The target is a DUF2284 domain-containing protein from Bacillota.

Target sequence: MTRANIEKKITEYPIFEYAFFDPAEINFYEAVRTICKLECPQYGNSWSCPPAVGTLEECKERCLGYDHAFIFSTISEVSDILNMDEMLATHCEHIEIVEAIKADVFGQHEDKLILTAESCAICEECGYPDEACKHRDKMYPCVESHAISVTDICEKHQLSFLNGYNVITWFGMIFFNNHQGAHAV

Starting nanobody sequence: EVQLLESGGGEVQPGGSLRLSCAASGFTISGRLMSWYRQAPGKQREWVSTINSDGRTGYAESVKGRFTISRDNAKNTLYLQMSSLRAEDTAVYYCATYERYGGRVYPGPPEYWGQGTLVTVKP

This is the structural model for those sequences.
Amino acid sequence: MTRANIEKKITEYPIFEYAFFDPAEINFYEAVRTICKLECPQYGNSWSCPPAVGTLEECKERCLGYDHAFIFSTISEVSDILNMDEMLATHCEHIEIVEAIKADVFGQHEDKLILTAESCAICEECGYPDEACKHRDKMYPCVESHAISVTDICEKHQLSFLNGYNVITWFGMIFFNNHQGAHAV
Amino acid sequence: EVQLLESGGGEVQPGGSLRLSCAASGFTISGRLMSWYRQAPGKQREWVSTINSDGRTGYAESVKGRFTISRDNAKNTLYLQMSSLRAEDTAVYYCATYERYGGRVYPGPPEYWGQGTLVTVKP
């Protein structure tokens, strides 16, 4: 599937903005992983977060193993951006869009990596480290778990990070390959 | 107007110690994530240490065990205690903090920076 065909399909989904870029452009920050450790209650408690996702170097190598990166955003209006229940509801809506894009646009890409906003929220209490993940096909690590800064990418690719006082913006990233070269005979 | 002013830099012998201070004005550091960065001549600026509002800390591997970040919210001041200094610690040291978006901090390069203070470790 060509870049142009992918772009045609993604415009059928309720995303706000998007960009395609080379994974080699990504800056991987030790500080981002440390901020996750200091600020996120899911650090060390989820398959979607460090240390489960691997070291910074392992995450970097994983991302750089792909030919292309796709970033997109969704926006949601809320009554109070500090209300956790509203935030979680908008996150669920975002994940539904991620799932639809995964299946309908990238369904033919067998080797792909999906990173989302926030830690995985499927289970009330994640089984990490004692139990294997029961939802591996729907468990997506957060972008920051891979030492990636969303604001850095937004600045580089002219994407809006803030879209209004009572507007939540969620991001997703999909790494994928061009398969035509891999099967040349 | 957010302002950060570093001080305490200077020349030191290898193995020596220095304490850097960062005075904040125009905002309070209470409740904020605060960081130190450094930039050696001809190199990119690199992260050194971060302290959160609860006093929990993180350090780059290159300085872990030698540097201690701390905060005094009453004095609106961030500190970096540096010990066992090496030639590779020679750099301009920057105090930095982050913009908050809807009550959230998004990890990445800081939005606010001081002007820096030079630390020189003699060969």

All structures and effects on binding described here are computed predictions, not laboratory measurements.

## Round 1: Three CDR3 positions

The binder receives Y98->K, Y106->F and P107->A. Its Y98 and Y106 rest on target I35 and F161 respectively, while P107 lies against target V32, I35 and E144. Our model estimates that the mutations greatly diminish binding. The pose shifts and, of these contacts, only that with E144 stays substantial, suggesting that lost hydrophobic packing is costly.

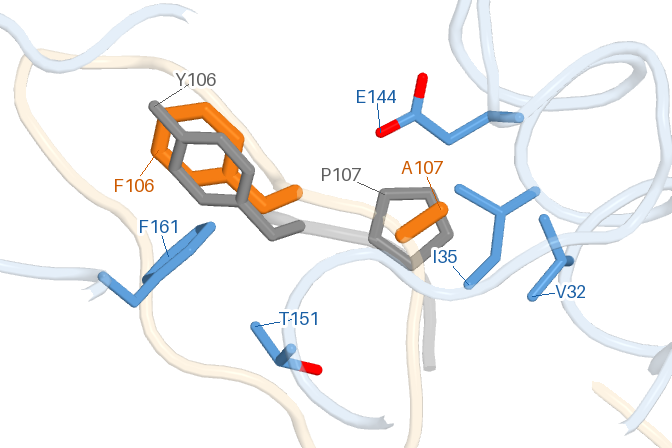
P107->A and Y106->F near target V32, I35, E144 and F161, with old side chains gray, new ones orange and target residues blue. Dashes in these pictures mark polar contacts in a single prediction; some don't hold up in repeat predictions, and the text doesn't count them.

## Round 2: Aspartate at 107

P107->D replaces the same proline, whose backbone also hydrogen-bonds to target S149. It is expected to leave binding about as is, and is not kept. Aspartate gives up target V32 and I35 and approaches the like-charged E144, but a new hydrogen bond to the V150 backbone may compensate.

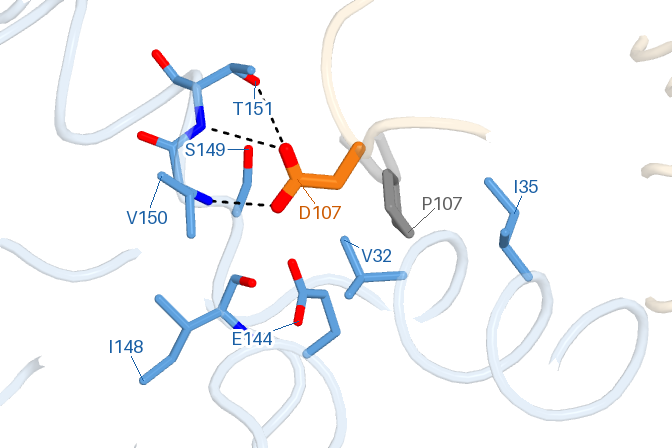
P107->D beside target V32, I35, E144, S149 and V150.

## Round 3: Positions 52 and 101

N52->D alters a CDR2 residue that hydrogen-bonds to target E39 and the L38 backbone; Y101->N alters a CDR3 ring touching target F161 and L162. With both, the complex is predicted to form far less readily. N101 keeps those neighbours, whereas D52 loses its hydrogen bonds and sits near target E39. Repulsion is a plausible cause, though neither mutation is isolated.

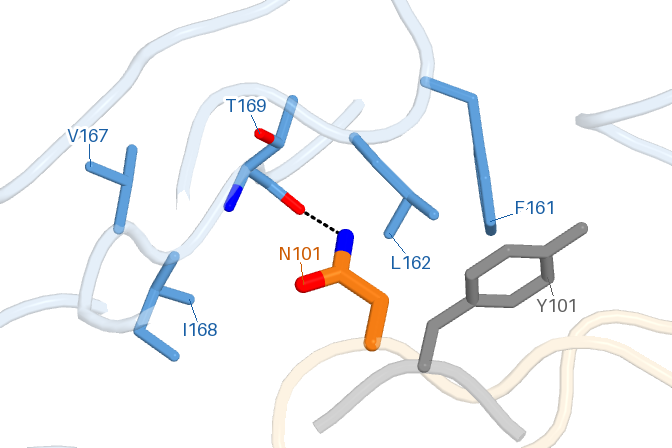
Y101->N beside target F161, L162 and T169.

## Round 4: Tryptophan at 109

P109->W replaces a CDR3 proline lying against target Y29. Compared with the parent, still the starting design, it is predicted to enhance affinity, and it is carried forward. The broad indole rests on target T151, and binder R100 gains a salt bridge to target E39; either could contribute.

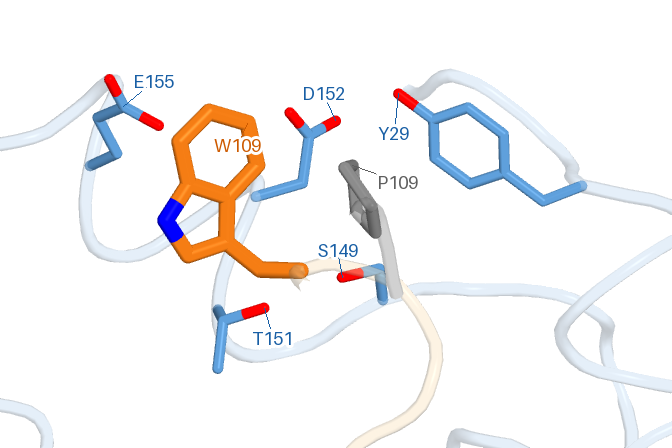
P109->W with target Y29 and T151.

## Round 5: Phenylalanine at 58

G58->F adds a ring where CDR2 only grazes target T34 and L38. Following it, the binder is expected to bind far less tightly. No reliable pose emerges, perhaps because the target helix leaves little room here.

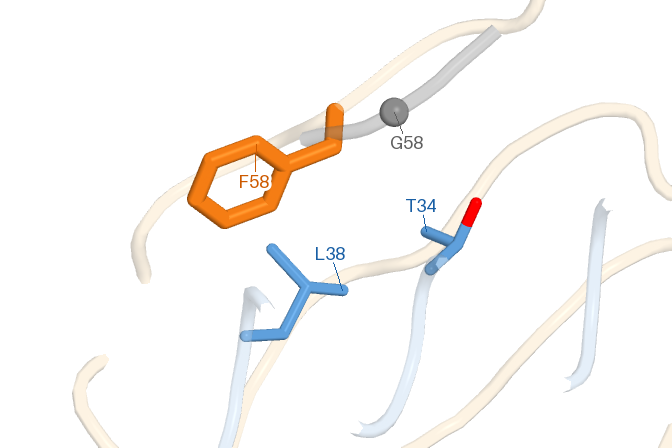
G58->F beside target T34 and L38.

## Round 6: Two tyrosines

N52->Y and P107->Y replace the binder's hydrogen-bonding partner for target L38 and E39 and its proline against V32, I35 and E144. Our model estimates that the pair sharply diminishes binding. The binder cannot be placed with confidence, so contacts cannot apportion the loss.

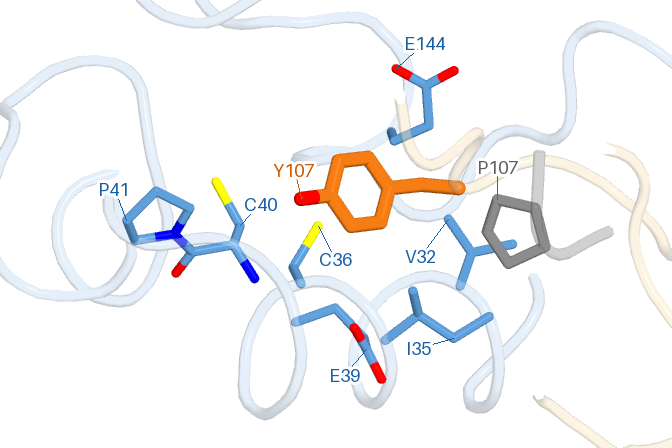
P107->Y among target V32, I35, E39 and E144.

## Round 7: Tyrosine at 52

N52->Y now appears alone, removing the amide bonded to target L38 and E39. It is expected to weaken binding severely, again with no dependable pose. This mutation therefore suffices for a large loss, probably because a bulky ring cannot reproduce the amide's close polar fit.

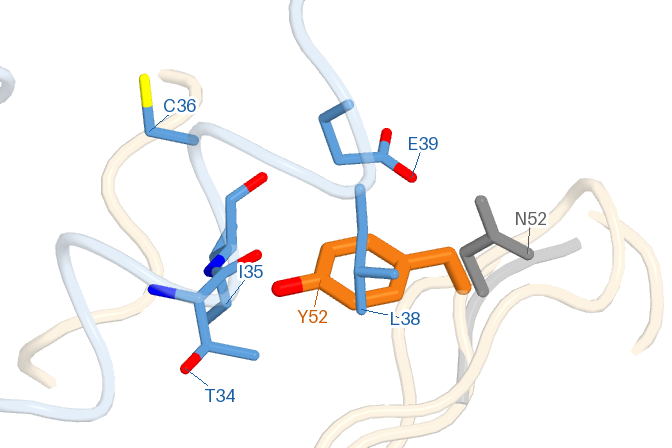
N52->Y laid onto the parent's pose, near target I35, L38 and E39.

## Round 8: Positions 107 and 108

P107->D returns with G108->Y. The proline covers target V32, I35 and E144, while the glycine only brushes V32, S149 and T151. With these mutations, the complex is predicted to form more readily, and the variant becomes the parent.

In a shifted pose, Y108 takes over the proline's patch, and D107 hydrogen-bonds to target T151 and touches F161. Binder Y101 also reaches target I81, although the R100 salt bridge disappears. Since P107->D alone is neutral in round 2, the gain may come from refilling the hydrophobic patch while adding a polar contact.

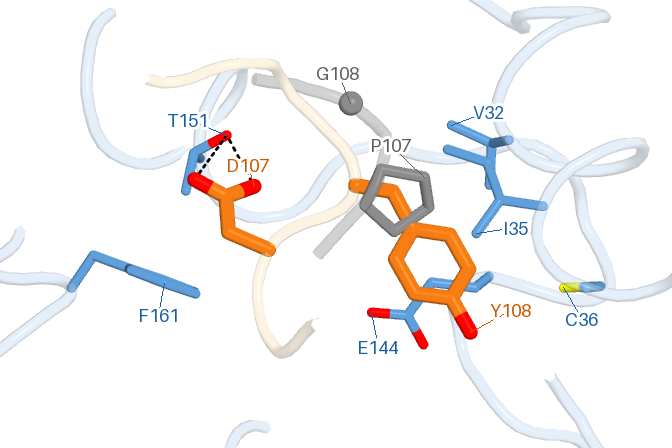
P107->D and G108->Y near target V32, I35, E144, T151 and F161, with the old binder laid onto the new pose.

## Round 9: Phenylalanine at 101

Y101->F removes the hydroxyl from a residue that touches target I81 and hydrogen-bonds to the G164 and V167 backbones. The binder is expected to bind about as tightly as the parent, which is retained. F101 lies against target I81 and L162, so nonpolar contact may offset the lost bonds.

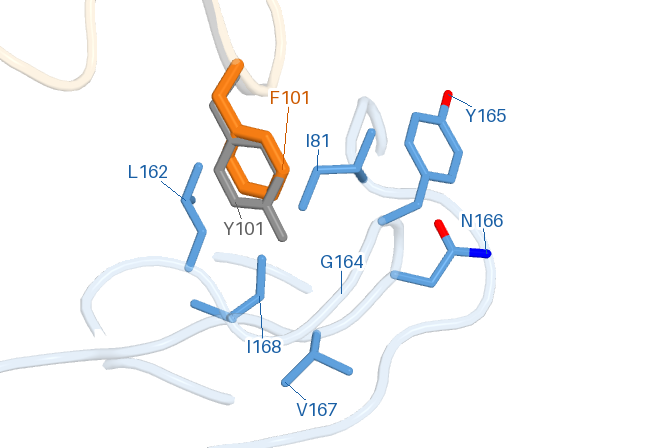
Y101->F among target I81, L162, G164 and V167.

## Round 10: Tryptophan at 98

Y98->W enlarges the ring resting on target I35. Our model estimates essentially unchanged binding, and the parent stays. W98 still meets I35, while a shift in pose trades contacts elsewhere, gaining target Y165 and losing packing against F161. Either aromatic residue seems adequate.

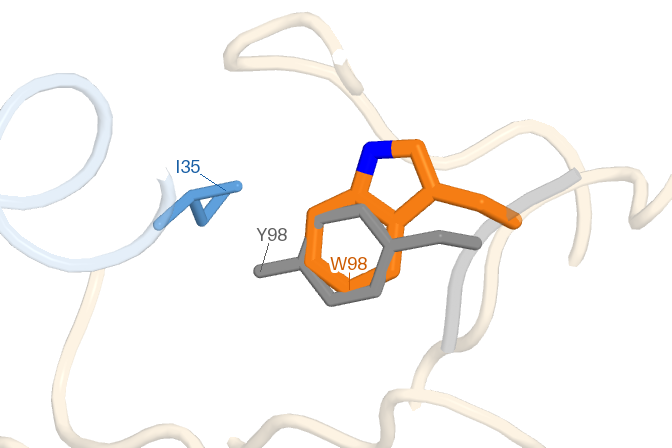
Y98->W beside target I35.

## Round 11: Positions 33, 102 and 108

L33->F, G102->I and Y108->W all add bulk. In CDR1, L33 touches target I35 and E39; in CDR3, G102 skims target I81 and L82, and Y108 covers V32, I35 and E144. The combination is expected to weaken binding greatly. Crowding is conceivable, but without a trustworthy pose the cause is unresolved.

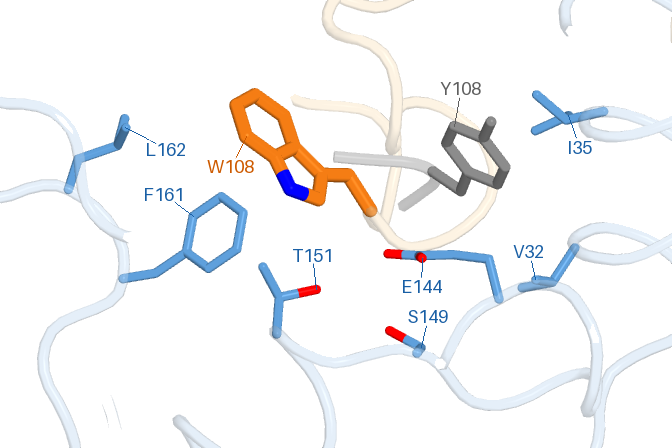
Y108->W laid onto the parent's pose, near target V32, I35 and E144.

## Round 12: Positions 52, 106 and 107

N52->M, Y106->V and D107->S alter residues hydrogen-bonded, respectively, to the target's L38 backbone, T169 backbone and T151. With all three, the complex is predicted to form far less readily. S107 preserves its bond, but M52 and V106 offer only packing, and binder T50 leaves target L38. Losing the backbone bonds may explain the decline.

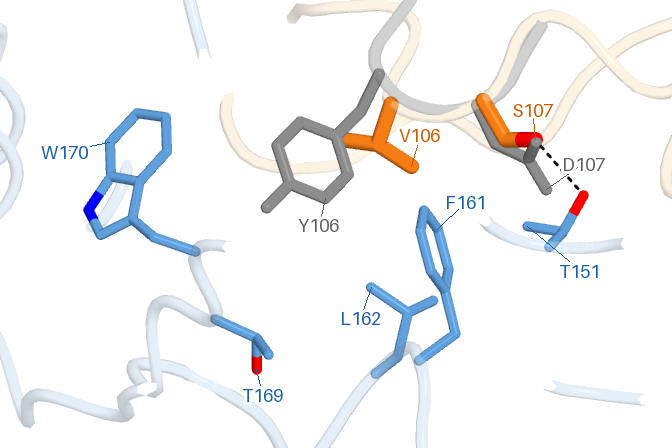
D107->S and Y106->V near target T151, F161, L162 and T169.

## Round 13: Positions 52 and 103

N52->F replaces the amide bonded to target L38, and G103->A a glycine just reaching target L82. Compared with the parent, the pair is predicted to reduce affinity sharply. No credible pose results, echoing the ring at 52 in round 7, although alanine may also contribute.

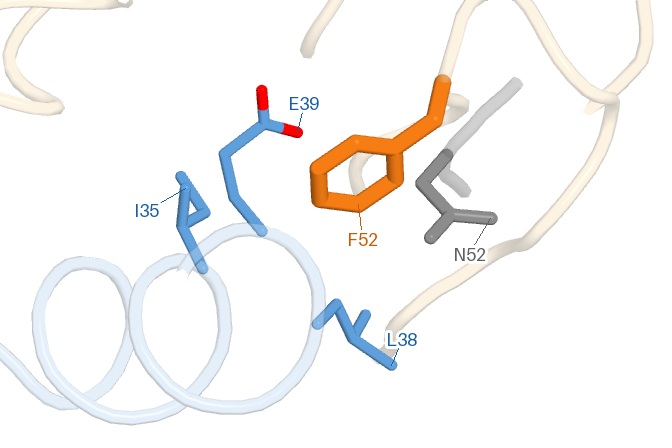
N52->F beside target I35, L38 and E39.

## Round 14: Positions 56, 106 and 109

R56->D, Y106->I and W109->E come together. In CDR2, R56 hydrogen-bonds to the target's K37 and L38 backbones; Y106 contacts target F161, L162 and T169; and W109 now only grazes target T151. Following these mutations, the binder is expected to bind more tightly, and all three are carried forward.

E109 hydrogen-bonds to target S149 despite the nearby acidic D152 and E155. I106 retains target F161, and D56 scarcely reaches L38. The new bond may help, but with others lost, the contacts do not fully explain the gain.

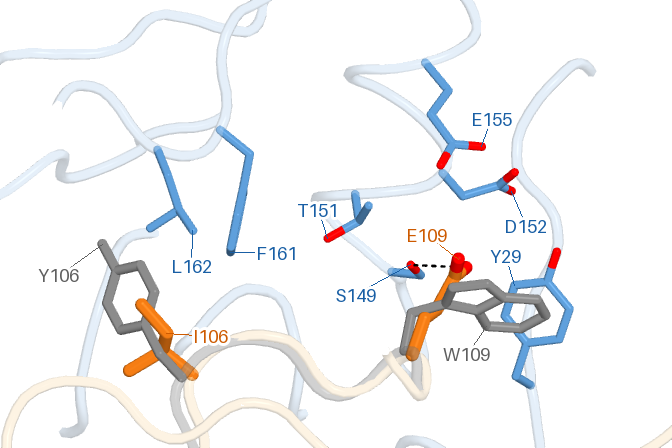
W109->E and Y106->I near target S149, D152, E155 and F161.

## Round 15: Three asparagines

Y101->N, D107->N and Y108->N all fall in CDR3. Y101 engages target I81 and the G164, Y165 and V167 backbones, D107 bonds to target T151, and Y108 covers target V32, I35 and E144. Our model estimates diminished binding. N107 keeps its bond, but N101 hardly reaches I81 and N108 retains only V32, suggesting that short amides cannot span the distances the rings do.

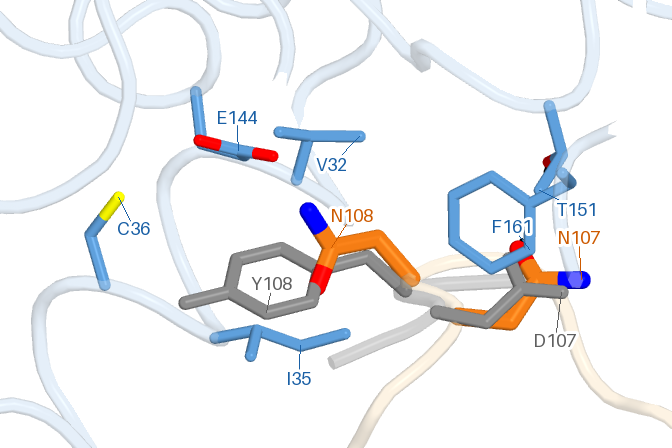
Y108->N and D107->N near target V32, I35, E144 and T151.

## Round 16: Positions 33, 52 and 108

L33->E, N52->Q and Y108->F change the leucine against target I35 and E39, the amide bonded to L38, and the ring over V32, I35 and E144. They are expected to weaken binding greatly. No convincing pose is found, so repulsion between binder E33 and target E39, or an overlong amide at 52, remains conjecture.

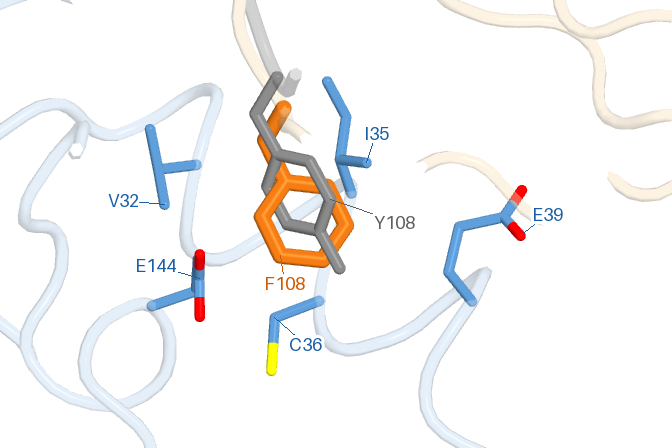
Y108->F among target V32, I35 and E144.

## Round 17: Positions 98 and 103

Y98->T removes the ring on target I35, and G103->E adds charge where glycine brushes target L82. With both, the complex is predicted to form less readily. Neither new residue holds a steady target contact, and new contacts with target E39 elsewhere apparently fail to compensate.

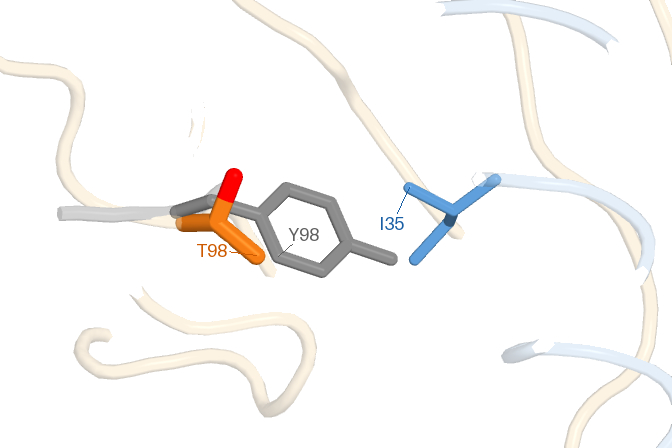
Y98->T beside target I35.

## The final design and what the target favors

The best design comes from round 14. It carries R56->D, Y106->I, P107->D, G108->Y and P109->E, and is predicted to bind far better than the start, with a confidently modelled interface.

Final sequence: EVQLLESGGGEVQPGGSLRLSCAASGFTISGRLMSWYRQAPGKQREWVSTINSDGDTGYAESVKGRFTISRDNAKNTLYLQMSSLRAEDTAVYYCATYERYGGRVIDYEPEYWGQGTLVTVKP

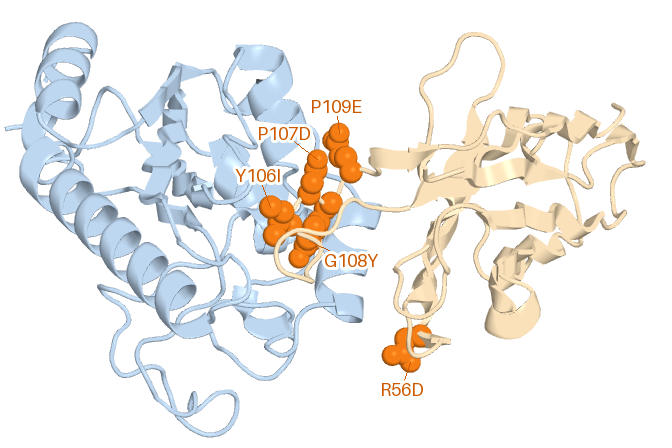
The final complex, with the target pale blue, the binder pale orange and side chains that differ from the start as orange spheres.

The predictions favor hydrophobic cover around target V32 and I35, supplied by binder L33, an aromatic residue at 98 and tyrosine at 108. Along the same target helix, framework W47 lies against E30, A31 and T34, while binder T50 and N52 hold L38. Every variant replacing N52 fares far worse, though only tyrosine is tested alone.

Elsewhere in CDR3, the predictions favor a ring at 101 against target I81, a hydrophobic side chain at 106 against F161, and hydrogen-bonding residues at 107 and 109 facing T151 and S149. Binder R104, never varied, forms a salt bridge with target E118. The predictions argue against bulk at 52 or 58 and, less certainly because those mutations come in groups, against acidic residues facing target E39 or small polar replacements for the rings at 98, 101 and 108.